# A nanobody against an NTF2 family protein

The starting design is a nanobody modelled against a nuclear transport factor 2 family protein from Actinomycetota. Its CDR1 and CDR2 gather around an arginine-bearing target helix, its CDR3 reaches another helix and a nearby strand, and its framework meets a loop. All structures and outcomes here are computed, so every effect on binding is a prediction.

Target sequence: MRSDDLKALREQVVRTHMQSENTQQFDETIGTFSHPYYELVATGEVFDGEQAVRDYYRASRAATPDQRNELIAMHSTDDAVIVEFWLRGTPAGSARGFECRMIAIFEFDGERIVSERVYWDRQTIRRQLLGT

Starting nanobody: QVQLQESGGGLVQAGGSLRLSCAVSGISFNIRYMYWYRQAPGKQRELVAIIEDDIDTDYADSAKGRFTISRDNTKNTVYLQMDNLKPEDTAVYYCNAVKGVSVYWGQGTQVTVSS

A model of the two together, with the target as the first chain:
């Protein structure tokens, strides 16, 4: 497969991954990984393996049932796809929601994701939930 | 497992003070993210105070300058010191903790501020 074709394929894999999160089709989300591996860089939490990542998706949506991502920009390198996106949600039972810009880095081996790590400004979410 | 028990609520006159406690019990007290919420009658639950990593604190505007969140790891307890209380602070106050994928809530303690 030519380099440009592989990048386009990987970008489509990432679009599928992000859309499946919005529709909560986590079997599809998990299926984009070769080995699910997910890092939350702002907190240092790592979820390694299918069950750990699935548990994270369930817990995240229990905490914020209306959570949605919205893609802003996508950039491909030889081994990774980097996305900028909005994450929005309203914690269950909360008077206030949040809206935060984020960066995710999807590292690839062939056509499958081998790790995802997510960066965000945690302080922005805290201030929005506090109403400050 | 981890359990949270609030105490220190009660009836107080406007201008008074109360200190709420949230006793944490379970396998270990290594929870990084602790919060106080409140729910007034007929209203949605609102976040009031945050403490992360022992010392990183923040507050809702309604609490800023009057409330102080703190923790004492030797007692496995998180506190909310509430000064200059107003009738609009009347609510059930809830302690909340997050560790990894686990979310814990206390049963709540009633605070009633009379004029």
């Amino acid at each position: 497969m030519r380099s440009d074709d592989l990048k386009a394929l990987r970008e489509q894999v990432v679009r599928t991954h992000m859309q499946s999160e919005n529709t909560q089709q986590f079997d599809e989300t998990i299926g984009t990984f070769s080995h699910p591996y997910y890092e939350l860089v702002a907190t240092g939490e790592v979820f390694d393996g299918e069950q750990a990542v699935r548990d994270y998706y369930r817990a995240s949506r229990a905490a914020t049932p209306d959570q949605r991502n919205e893609l802003i920009a996508m950039h491909s390198t030889d081994d990774a796809v980097i996305v900028e996106f909005w994450l929005r949600g309203t914690p269950a039972g909360s008077a206030r929601g949040f809206e935060c810009r984020m960066i995710a880095i999807f590292e690839f081996d062939g056509e499958r994701i081998v790790s995802e790590r997510v960066y965000w400004d945690r302080q922005t979410i805290r201030r929005q939930l506090l109403g400050t | 497992q981890v359990q949270l028990q609030e105490s220190g609520g009660g009836l107080v006159q406007a201008g008074g003070s109360l200190r709420l406690s949230c006793a944490v019990s379970g396998i270990s007290f290594n929870i990084r993210y602790m919060y106080w919420y409140r729910q007034a009658p007929g209203k949605q639950r609102e976040l009031v105070a945050i403490i992360e990593d022992d010392i990183d604190t923040d507050y809702a505007d309604s609490a800023k300058g009057r409330f102080t969140i703190s923790r004492d790891n030797t007692k496995n307890t998180v506190y909310l010191q509430m000064d200059n209380l107003k009738p609009e602070d009347t609510a059930v106050y809830y302690c909340n903790a997050v560790k990894g994928v686990s979310v814990y809530w206390g049963q709540g303690t009633q605070v009633t501020v009379s004029s």

Numbering runs sequentially along each chain, without an antibody scheme. Binder Glu52 forms salt bridges with target Arg122 and Arg126, and binder Asp56 adds another to Arg126. Binder Leu47, Ile50 and Asp58 surround target Leu130, while binder Val101 rests against target Phe47, Tyr56 and Ala59. This design is the current lead at the outset.

## 1. What does Tyr33Leu do in CDR1?

Tyr33Leu scores below the current lead. The tyrosine lies against target Thr43 and Arg122, whereas leucine only grazes Arg126. Binder Tyr35 also loses its hydrogen bond to Arg122, and binder Glu52 its packing against Arg126. A broad ring probably suits the flat end of an arginine better than a branched chain does.

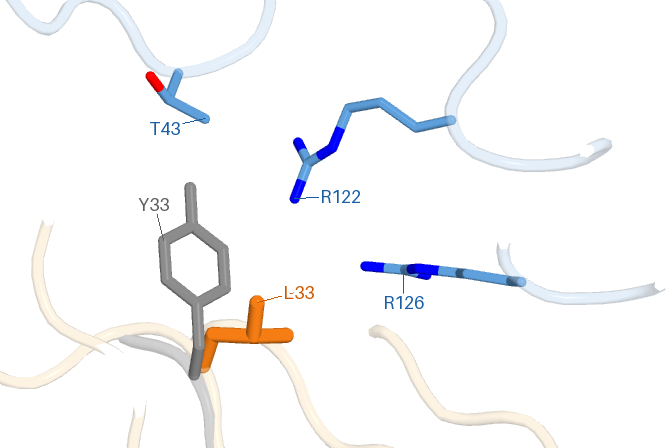
Tyr33Leu is shown with the old side chain gray, the new one orange, and target Thr43, Arg122 and Arg126 blue. Dashes in these pictures mark polar contacts in a single prediction; the text goes by what most predictions agree on, which may be fewer bonds.

## 2. How do Asp56Glu and Asp58Ser fare together?

With Asp56Glu and Asp58Ser, the nanobody is predicted to bind far worse. These CDR2 aspartates engage target Arg126 and Leu130, respectively, but the variant cannot be placed reliably on the target. Lengthening one acid and removing the other may disturb the fit to this basic helix, though neither mutation can be blamed alone.

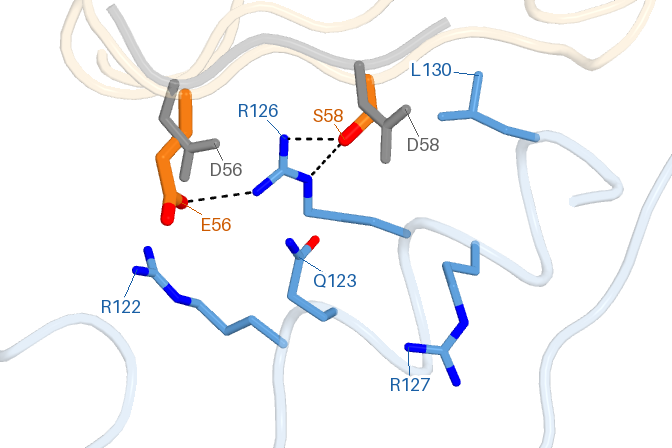
Asp56Glu and Asp58Ser appear with target residues including Arg122, Arg126 and Leu130.

## 3. What follows from Glu52Ala?

Glu52Ala underperforms in silico by a wide margin. Glutamate pairs with both target Arg122 and Arg126, while the short, neutral alanine hardly reaches Arg126. Contacts made by binder Tyr35, Arg45 and Val101 are lost too, and new bonds from binder Arg32 and Tyr33 to target Glu45 do not compensate. An acid serving both arginines appears central to the interface.

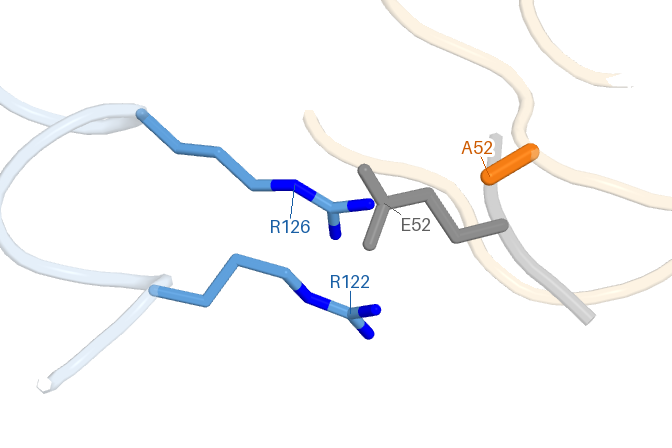
Glu52Ala is drawn beside target Arg122 and Arg126.

## 4. What happens with proline at binder position 56?

Asp56Pro scores below the current lead. The salt bridge to target Arg126 gives way to a hydrogen bond from the proline backbone. Binder Tyr35 loses its bond to target Arg122, although binder Asp61 gains contact with target Thr132. A neutral backbone bond seems a poor substitute for a charge pair.

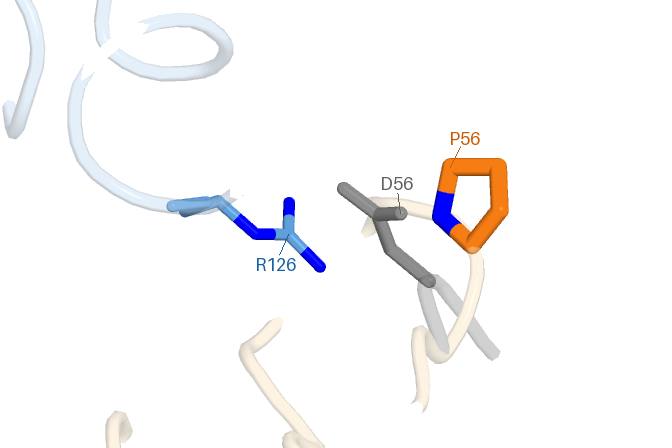
Asp56Pro is shown next to target Arg126.

## 5. What comes of pairing Tyr35Thr with Asp58Glu?

The variant with Tyr35Thr and Asp58Glu scores far below the current lead. The original residues hydrogen-bond to target Arg122 and lean on target Leu130, respectively; after mutation, the binding arrangement is too uncertain to read. Both variants that alter binder Asp58 fare this way, which suggests it matters, but neither isolates it.

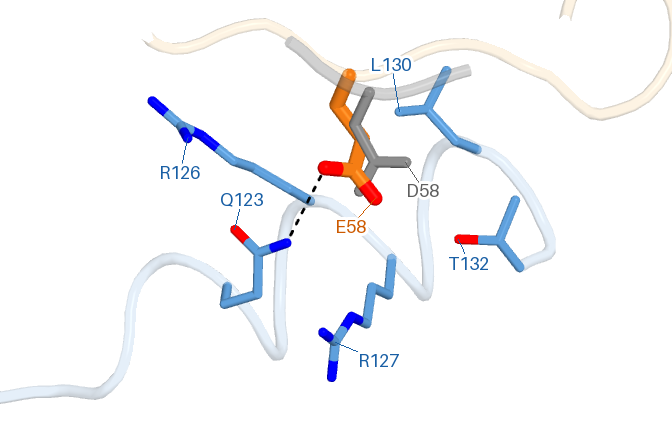
Asp58Glu appears with target residues including Arg126, Arg127 and Leu130.

## 6. How does Tyr33Val combine with Asp56Glu?

Together, Tyr33Val and Asp56Glu underperform in silico. Glutamate preserves the salt bridge to target Arg126, but valine keeps none of the tyrosine's packing. Target Arg122 also loses its bond to binder Tyr35 and now lies near the like charge of binder Arg32. The missing ring is the likelier cause, though the two mutations are not separated.

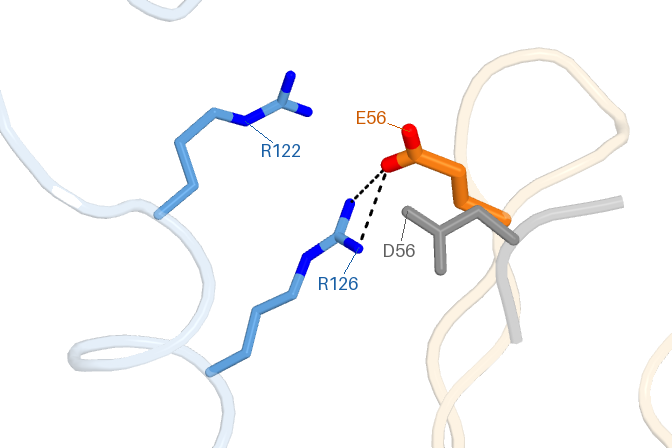
Asp56Glu is drawn with target Arg122 and Arg126.

## 7. What is the effect of Tyr59Ala?

The Tyr59Ala variant is predicted to bind worse. Either residue at this CDR2 position only brushes target Leu130 and Thr132. Binder Ala60 and Asp61 gain contacts with those two residues, while binder Tyr35 loses its hydrogen bond. Tyr59 may support the nanobody's own shape, since its direct contacts explain little.

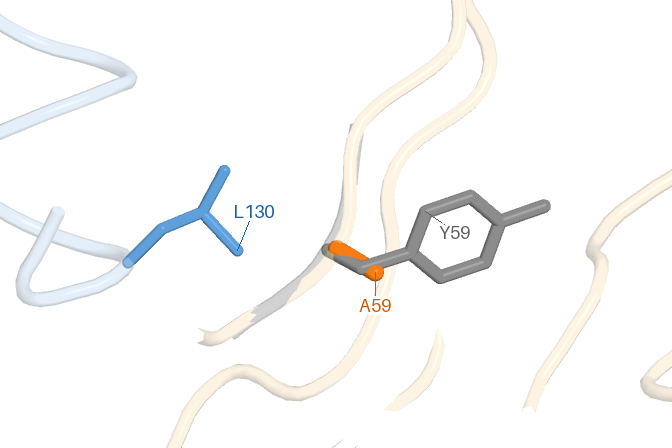
Tyr59Ala is shown near target Leu130.

## 8. How does an amide compare with the acid at binder position 56?

Asp56Asn scores below the current lead. Asparagine is about the size of aspartate but uncharged, and the salt bridge to target Arg126 fades to a marginal touch. No other contact changes, making this the cleanest evidence that the negative charge itself is useful.

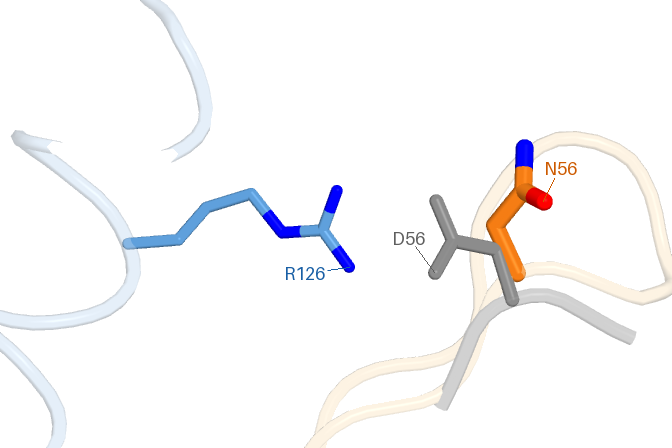
Asp56Asn appears beside target Arg126.

## 9. What about a larger ring at binder position 59?

Tyr59Trp underperforms in silico. Like tyrosine, tryptophan scarcely meets target Leu130 and Thr132, and binder Ala60 and Asp61 again settle against them. The contacts do not explain the decline, but tyrosine is preferred over both a smaller and a larger residue.

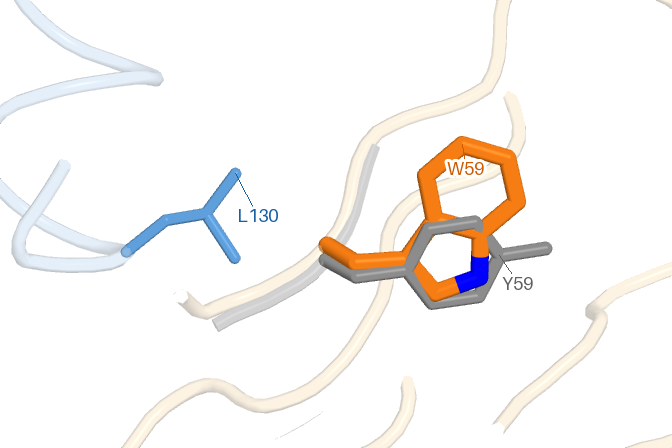
Tyr59Trp is drawn near target Leu130.

## 10. What do Tyr33Pro and Val101Gln do together?

Predicted binding is worse with Tyr33Pro and Val101Gln. Proline makes no lasting target contact, and glutamine trades valine's hydrophobic patch for a hydrogen bond to target Asp55 and contact with target Arg58. Despite some new packing elsewhere, binder Arg32, Tyr35 and Arg45 each lose a hydrogen bond. Proline may distort CDR1, but either mutation could contribute.

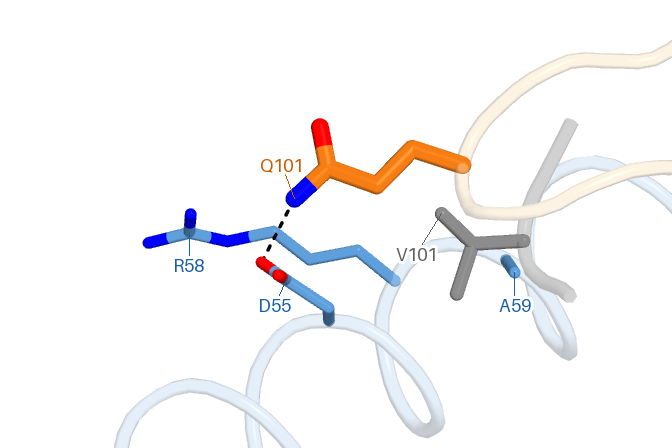
Val101Gln is shown with target Asp55, Arg58 and Ala59, with the old binder overlaid on the new pose.

## 11. What happens when binder position 101 becomes glycine?

Val101Gly outperforms the starting design in silico and becomes the current lead. Valine's packing against target Phe47, Tyr56 and Ala59 gives way to faint contacts along the helix from Tyr56 to Ala63. Binder Val103 now rests on target Ala63, perhaps because a small, flexible glycine lets CDR3 settle differently. Binder Tyr35 loses its bond to target Arg122 here too, so that loss need not make a variant worse.

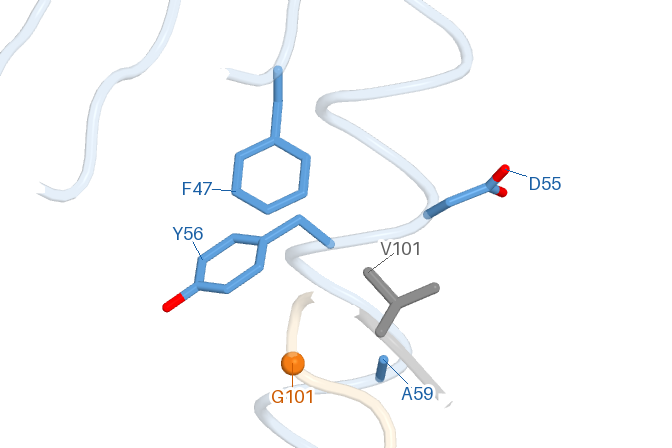
Val101Gly appears with target Phe47, Asp55, Tyr56 and Ala59.

## 12. How do Tyr59Val and Gly101Ile fare?

Tyr59Val with Gly101Ile scores below the current lead, so Gly101 stays. Isoleucine packs against target Phe47, Asp55, Tyr56 and Ala59, while binder Val103 loses its hold on target Ala63. Binder position 59 remains peripheral. Refilling the patch brings no net gain here, although losing Tyr59, unfavorable in both single mutations, could account for the result.

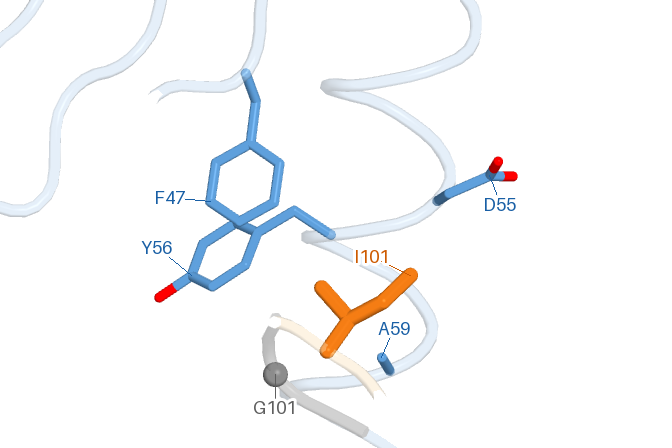
Gly101Ile is drawn with target Phe47, Asp55, Tyr56 and Ala59.

## 13. What does Gly100Phe do in CDR3?

The Gly100Phe variant is predicted to bind worse. The glycine backbone hydrogen-bonds to target Glu45, on a strand, whereas phenylalanine finds no stable partner. Binder Tyr33 bonds to Glu45 instead and loses its packing on target Thr43. A bulky side chain may disfavor the loop shape that glycine allows.

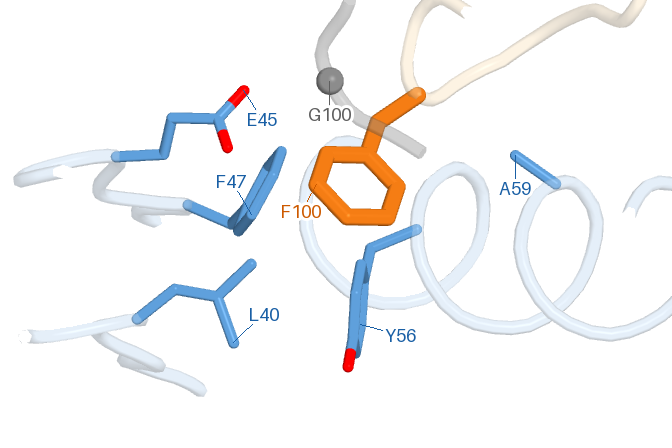
Gly100Phe is shown with target residues including Glu45, Phe47 and Tyr56.

## 14. What results from Ser102Ala and Val103Ser?

The variant with Ser102Ala and Val103Ser scores above the current lead, and both mutations are carried forward. Binder position 102 just skims target Ala59 before and after, while Ser103 touches target Ala63 more lightly than valine does. No new contact explains the gain. Loop shape or less exposed hydrophobic surface might contribute, and the credit belongs to the pair.

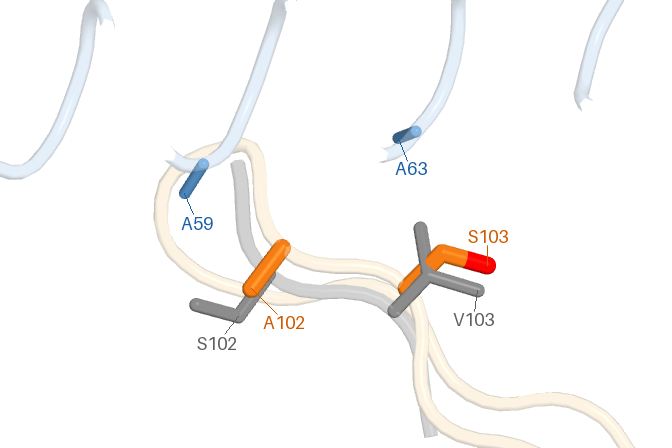
Ser102Ala and Val103Ser appear beside target Ala59 and Ala63.

## 15. What about tyrosines at binder positions 50 and 100?

Ile50Tyr with Gly100Tyr underperforms the current lead in silico. Tyr50 hydrogen-bonds to target Arg122 and Arg126 but gives up isoleucine's contact with Leu130. Tyr100 keeps the backbone bond to target Glu45 and adds packing there and on Phe47. However, binder Glu52 loses its salt bridge to Arg122 and its packing on Arg126, so the new contacts may displace more valuable ones.

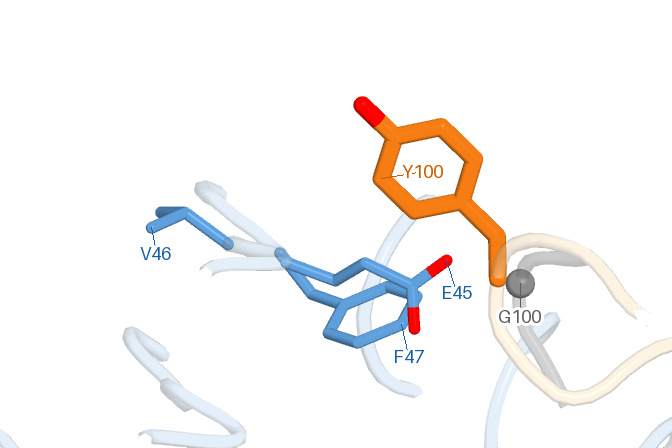
Gly100Tyr is drawn with target Glu45, Val46 and Phe47.

## 16. What is the effect of Tyr35Phe?

Tyr35Phe scores below the current lead. By now the tyrosine only grazes target Arg122, and phenylalanine has no consistent target contact. Binder Arg32 and Ser103 gain some packing, but Arg32 also comes close to the positive Arg122. The hydroxyl may help maintain a suitable polar setting even without a steady hydrogen bond.

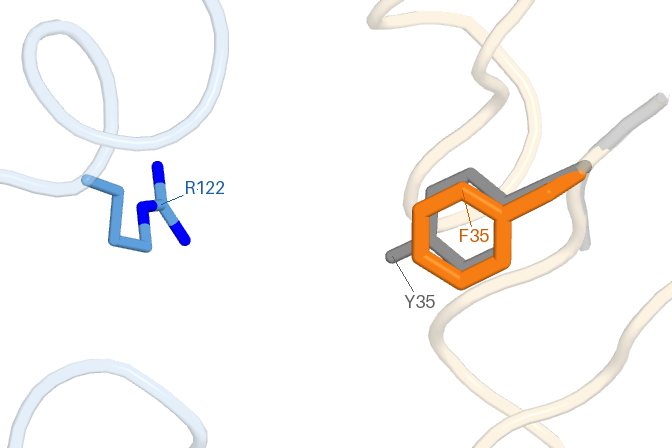
Tyr35Phe is shown next to target Arg122.

## Which design comes out best?

The best design is variant 14, carrying Val101Gly, Ser102Ala and Val103Ser. It is predicted to bind far better than the start, and its interface is modelled with confidence.

Final nanobody: QVQLQESGGGLVQAGGSLRLSCAVSGISFNIRYMYWYRQAPGKQRELVAIIEDDIDTDYADSAKGRFTISRDNTKNTVYLQMDNLKPEDTAVYYCNAVKGGASYWGQGTQVTVSS

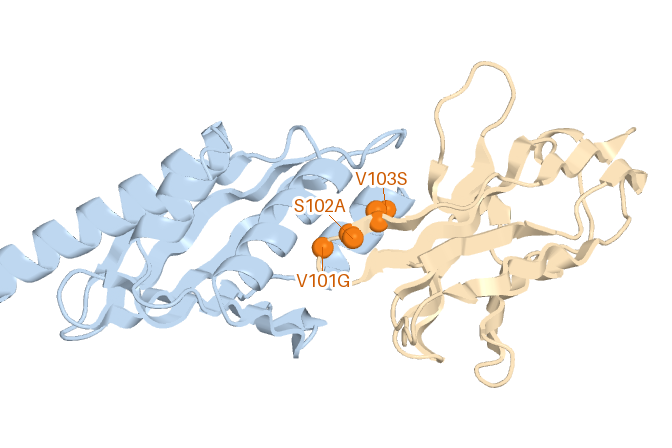
The final complex shows the target in pale blue and the binder in pale orange, with side chains that differ from the start as orange spheres.

## What does this target want from a binder?

The predictions favor acids facing the target's arginines: binder Glu52 for Arg122 and Arg126, and binder Asp56 for Arg126. They also favor the ring of binder Tyr33 against target Thr43 and Arg122. Binder Leu47, Ile50 and Asp58 cover target Leu130, binder Arg32 bonds to the backbone of target Thr43, and framework Gln44 and Arg45 hold target Ala95, though none of these is tested alone.

In CDR3, the predictions favor small residues at positions 100 to 103, with the Gly100 backbone bonded to target Glu45. They argue against removing the acids, replacing binder Tyr33, Tyr35 or Tyr59, or adding bulk to CDR3 simply to make more contacts.